Designing a minibinder against a Burkholderiales DUF86 protein

How does a small helical protein grip a surface that is both greasy and charged? The site on this DUF86 domain-containing protein from Burkholderiales is mostly helical, with leucine, methionine and alanine lying among arginine, lysine and aspartate. A binder has to cover the nonpolar parts while accommodating their polar neighbours.

Target sequence: MSERLPKHLDDALYAARLALRFLDGKALEEYLSDELLRSAVERQVEIVGEACRLALDDSSQLRERLPDSAKAVAMRNRLAHGYDTVDHALVFTTVTKNFPPLVGGLERELAALS

Starting binder, 77 residues: MSEEERRRRLRRAIERIRERKLRELREVAAAGGPNAAEEKLEILHEALEELADYDLDDEVEEDAQEAMDELQREARA

Here is the predicted structure of the unmutated complex.
Amino acid sequence: MSERLPKHLDDALYAARLALRFLDGKALEEYLSDELLRSAVERQVEIVGEACRLALDDSSQLRERLPDSAKAVAMRNRLAHGYDTVDHALVFTTVTKNFPPLVGGLERELAALS
Amino acid sequence: MSEEERRRRLRRAIERIRERKLRELREVAAAGGPNAAEEKLEILHEALEELADYDLDDEVEEDAQEAMDELQREARA
């Protein structure tokens, strides 16, 4: 384990919170019609996935303690190429359903390191 | 268990998920109900989560990505 792990977890936490903040109060239809909002959220999904990947590389036990980190990597890998309405809806659904427990887990992991 | 055996089991699991979800998507499309789009979206999200539950190496990760690509294409149809 290196001092990079807390940085990666913090980067993931910040980006995940930002994605959720961008979507706060937004209906799916608003998300689908707003290209700027979609681009902003997609960027945060990318950052979350990469930060989680780096954290998992630095700590073999993290997958067990925070399985949502591995889900975030998988989501980034599988959501990057869609241009249809259903693909955008999947991003919205994934962030709204999966990022809240990820945030809680990242907060827990960072608190344990401090 | 050998790495080859583990990969084989993972690939079979991915294939089972893909086949089941394709059937579900086709059934929703055939039924043509007022909530078909929403039902398809739920099926896609469930597939993403089921596939993400597995600890995949890089080689098998490609199989999971291809499965999701196929499911997304089917949902568009």

All structures here are computed, and each effect comes from a model's assessment of the interface rather than from measurement. Every step edits the working design, the best so far, and is compared with it.

Problem. E42Q removes a charge from the binder's second helix, where E42 only grazes target K97. We need predicted binding at least as good as the working design's. Does this variant clear that bar?

Solution. Yes, it roughly matches it. Q42 hydrogen bonds to K97, and binder E49 gains a salt bridge to target K71, but without a clear benefit the edit is set aside.

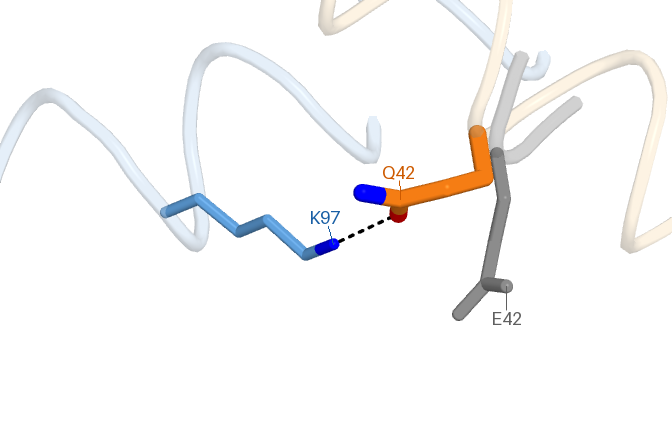
E42Q beside target K97, with the old side chain gray, the new one orange and target residues blue. In every panel, a dashed line is a polar contact in that particular model; the description keeps to bonds found in a majority of the models.

Problem. I43L alters the next binder residue, which has no lasting contact with the target. Should we worry about binding?

Solution. No, predicted binding is left alone. L43 makes no lasting contact either, so the target probably cannot tell the isomers apart. I43 stays.

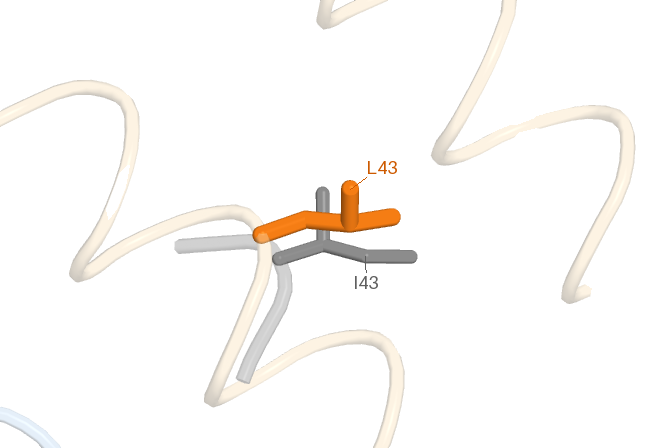
I43L, with no target residue near enough to draw.

Problem. A52N replaces a small binder side chain resting against target K71. Does it raise, lower or preserve predicted binding?

Solution. It lowers it. N52 hydrogen bonds to target R78 instead of lying against K71. A larger, polar group may fit poorly where a methyl sufficed, so A52 stays.

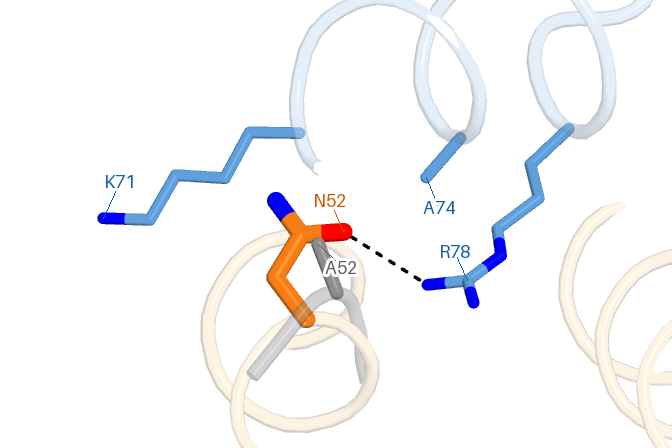
A52N with target K71, A74 and R78.

Problem. L48F puts a ring in the binder's second helix, where leucine touches target M75, R78 and T94. Does the variant at least equal the working design?

Solution. Yes, and it is predicted to surpass it. F48 keeps M75 and T94 and trades R78 for target K71, A74 and L79, while binder E49 pairs with K71. The broad ring likely covers this largely nonpolar patch more fully. L48F enters the working design.

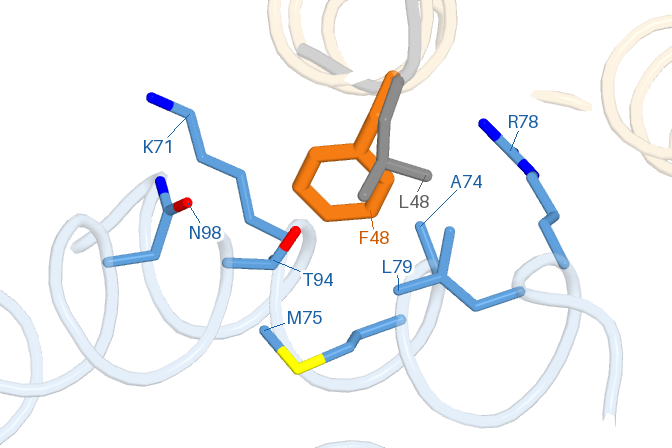
L48F with target K71, A74, M75, R78, L79, T94 and N98.

Problem. L41E puts a charge where binder leucine meets target A89 and L90. Might that wreck binding?

Solution. No, the prediction hardly moves. E41 keeps A89 but sits near the like charge of target D87. Binder L41 and L44 give up L90, while H45 and F48 take it over, which may compensate. L41 stays.

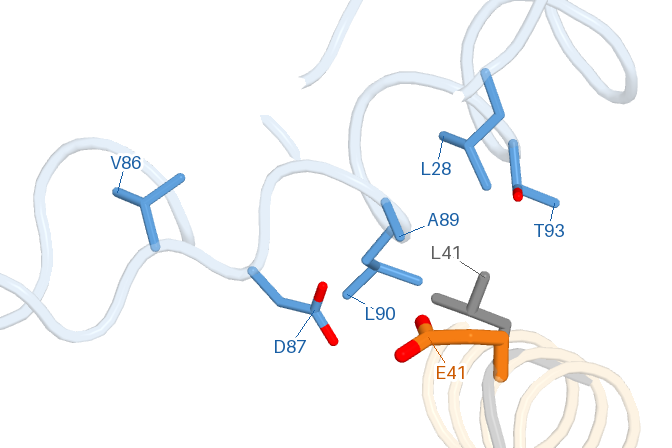
L41E with target L28, V86, D87, A89, L90 and T93.

Problem. D55Q neutralizes a second-helix binder aspartate that forms a salt bridge with target R63. Does predicted binding rise, fall or hold?

Solution. It rises. The binder settles into a shifted pose, with Q55 lying against target A74 and R78 and making hydrogen bonds involving the backbone at A74 and with N77. Binder F48 now also reaches R78 and L90. Losing the aspartate may allow this better seating. D55Q joins L48F in the working design.

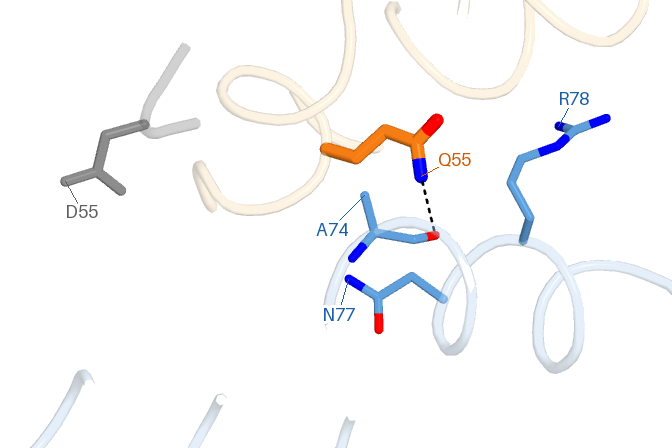
D55Q with target A74, N77 and R78, the old binder laid onto the new pose.

Problem. Q55V removes the binder amide that hydrogen bonds to the backbone of target A74. Can the variant keep up with the working design?

Solution. Yes, it is predicted to match it. V55 rests against A74 and N77 without those hydrogen bonds, suggesting that the earlier gain owed more to removing aspartate than to adding an amide. Q55 stays.

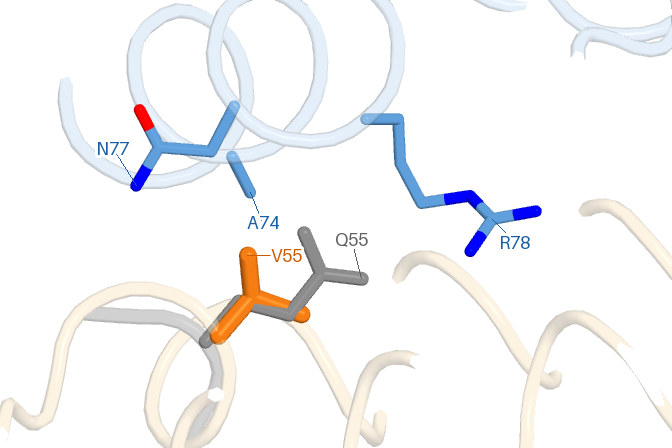
Q55V with target A74, N77 and R78.

Problem. Q72H edits the binder's third helix, where glutamine touches target D87 and hydrogen bonds to R78 and the T85 backbone. Is there cause for concern?

Solution. No, modelled binding is about the same. H72 lies against T85 and D87, and binder D69 picks up target Y83. Packing may make up for the lost hydrogen bonds. Q72 stays.

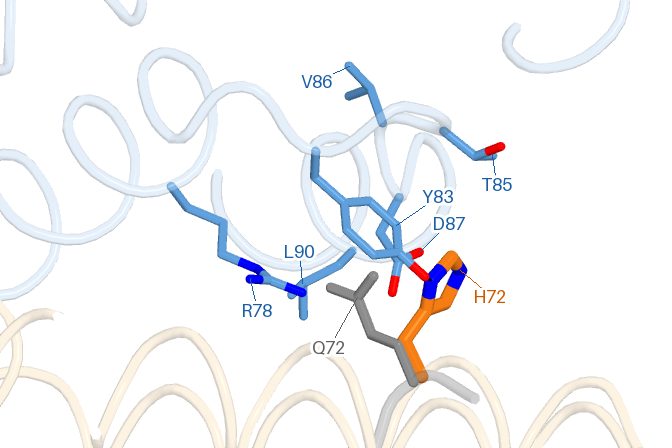
Q72H with target R78, Y83, T85, V86, D87 and L90.

Problem. M68W enlarges a third-helix binder residue that lies along target R78. Which way does predicted binding go, if it moves?

Solution. It goes down. W68 keeps R78 and adds L90, but binder Q55 and Q65 lose hydrogen bonds to target N77, and binder H45 leaves T94. The rigid bulk probably displaces its neighbours. M68 stays.

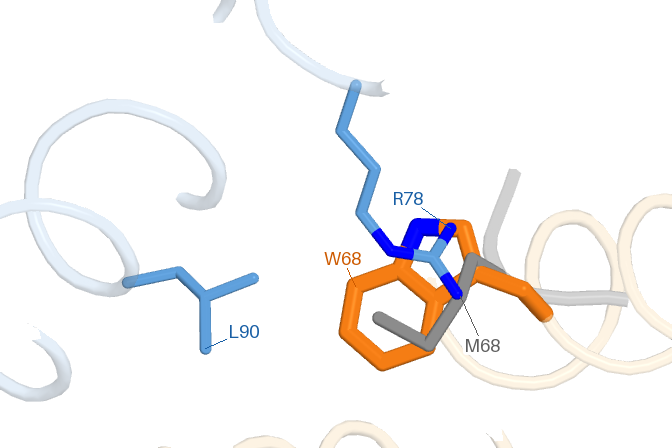
M68W with target R78 and L90.

Problem. F48L restores leucine, now alongside Q55, in place of the binder ring touching target K71, A74, M75, R78, L90 and T94. Does it meet the working design's standard?

Solution. No, it is predicted to fall far short. L48 keeps A74, M75 and R78 and adds L79, but loses K71, L90 and T94. Binder D53 also loses its salt bridge to target R63. The ring seems to hold the wider interface in position, and F48 stays.

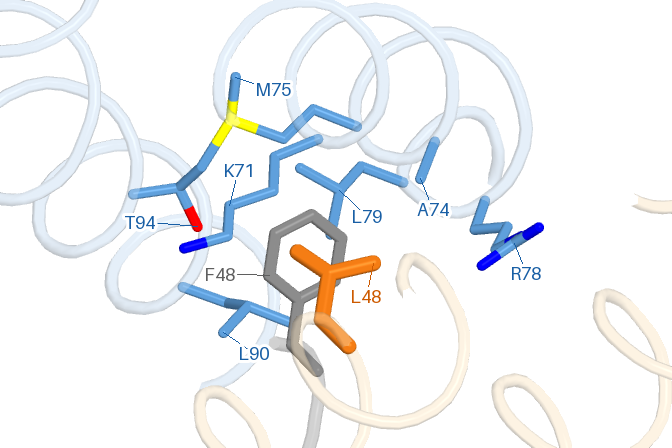
F48L with target K71, A74, M75, R78, L79, L90 and T94.

Problem. F48I offers the same target patch, around M75, a side chain that branches close to the binder backbone. Should we fear for binding?

Solution. Yes, it is predicted to worsen. I48 retains only M75, R78 and L90, and binder L56 leaves target A74. Like leucine, isoleucine is hydrophobic but apparently lacks the ring's breadth. F48 stays.

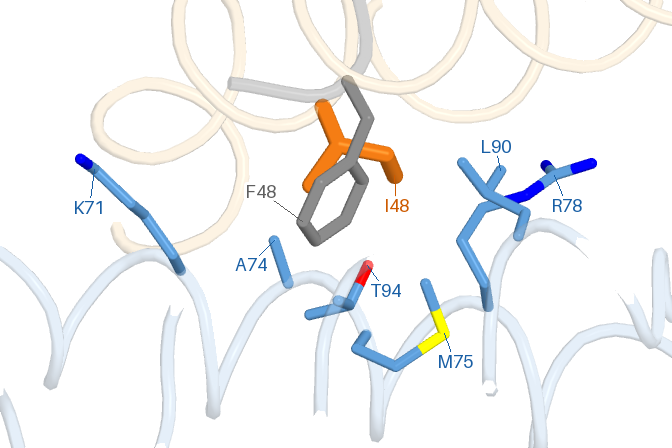
F48I with target K71, A74, M75, R78, L90 and T94.

Problem. Q55S shortens the binder side chain that meets target A74, N77 and R78. Is predicted binding raised, lowered or preserved?

Solution. It is preserved, although S55 only brushes A74 and N77. Glutamine, valine and serine share a lack of charge, which again points to aspartate as the likely handicap. Q55 stays.

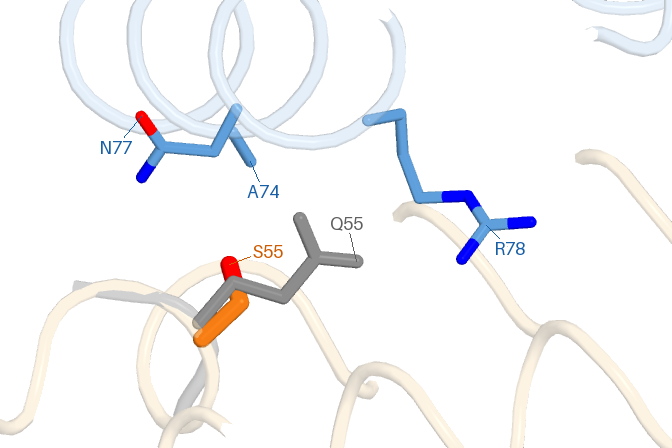
Q55S with target A74, N77 and R78.

Problem. Q65G strips away a third-helix binder side chain that touches target H81 and hydrogen bonds to R78 and the N77 backbone. Is the variant still competitive?

Solution. Yes, it draws level in the prediction. G65 has only faint contact with R78, and binder D69 loses its hydrogen bond to H81. The contacts do not explain why this costs so little. Q65 stays.

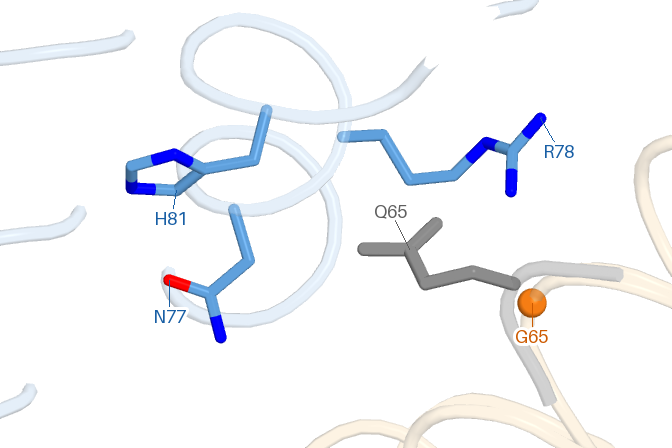
Q65G with target N77, R78 and H81.

Problem. L44M makes a second-helix binder residue more flexible where it skims target D87 and L90. Could binding suffer?

Solution. It is not expected to. M44 skims the same residues, and such loose contact probably demands no particular shape. L44 stays.

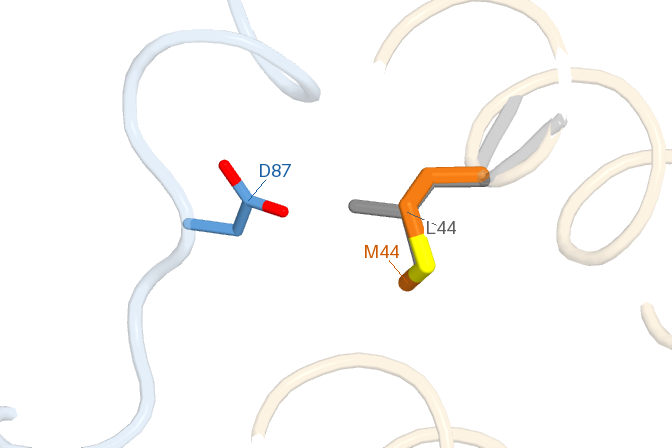
L44M with target D87.

Problem. L56M changes the binder leucine that covers target A70, V73 and A74. Does predicted binding strengthen, weaken or stay put?

Solution. It stays put. M56 keeps A70 and V73 and exchanges A74 for R63, while binder E49 loses its salt bridge to K71. Either nonpolar side chain seems to cover this patch adequately. Leucine stays.

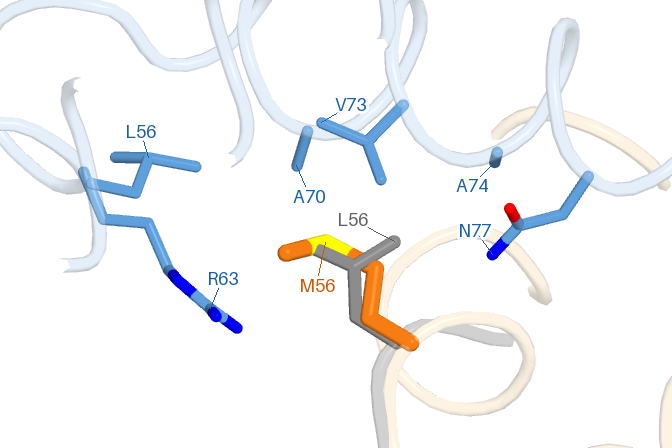
Binder L56M with the target's own L56, R63, A70, V73, A74 and N77.

Problem. A13Q adds a polar side chain to the binder's first helix, where alanine has no regular target contact. Does the variant reach the working design's level?

Solution. Yes, the two are predicted to be about equal. Q13 also stays clear of the target, which likely explains the indifference. A13 stays.

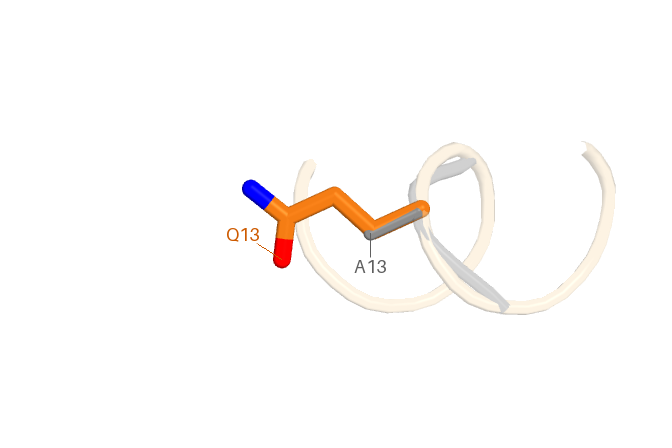
A13Q, with no target residue in drawing range.

Problem. M68L puts a branched side chain in place of the binder methionine beside target R78. Is binding at risk?

Solution. No, the model leaves it about the same. L68 lies against R78 and adds a backbone hydrogen bond with it, though binder F48 and Q55 lose their packing there. Unlike tryptophan, leucine is close to methionine in size, which probably lets it fit. M68 stays.

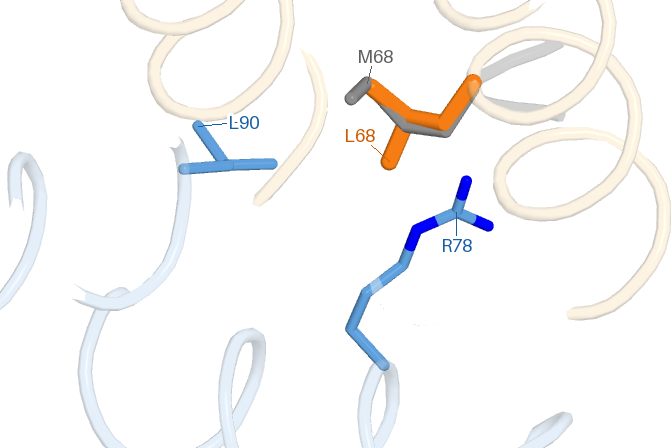
M68L with target R78 and L90.

The best design overall carries L48F/D55Q. Its interface is modelled with confidence, and it is predicted to bind far better than the starting binder.

Final binder: MSEEERRRRLRRAIERIRERKLRELREVAAAGGPNAAEEKLEILHEAFEELADYQLDDEVEEDAQEAMDELQREARA

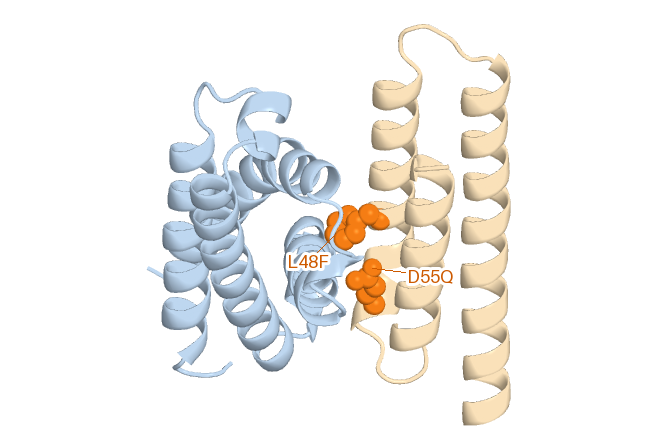
The final complex, target pale blue and binder pale orange, with side chains that differ from the start as orange spheres.

So what does this target want? Above all, the predictions favor phenylalanine at binder position 48, spread across target K71, A74, M75, R78, L90 and T94. They favor a neutral residue at 55, small alanine at 52 against K71, and methionine or leucine at 68 along R78. Either of those last two also serves at 56, over target A70, V73 and A74.

Around this core, binder H45 contacts target L90, T93, T94, K97 and N98, and binder E42, E49, D53 and D69 pair with target K97, K71, R63 and R78 respectively. Of these binder positions only 42 is varied, so the needs of the rest are untested. Positions 41, 42, 44, 65 and 72 tolerate the edits tried, as do 13 and 43 away from the interface.

The predictions argue against leucine or isoleucine at 48, asparagine at 52, tryptophan at 68, and aspartate at 55 despite its salt bridge. On this surface they appear to reward fit more than additional polar bonds.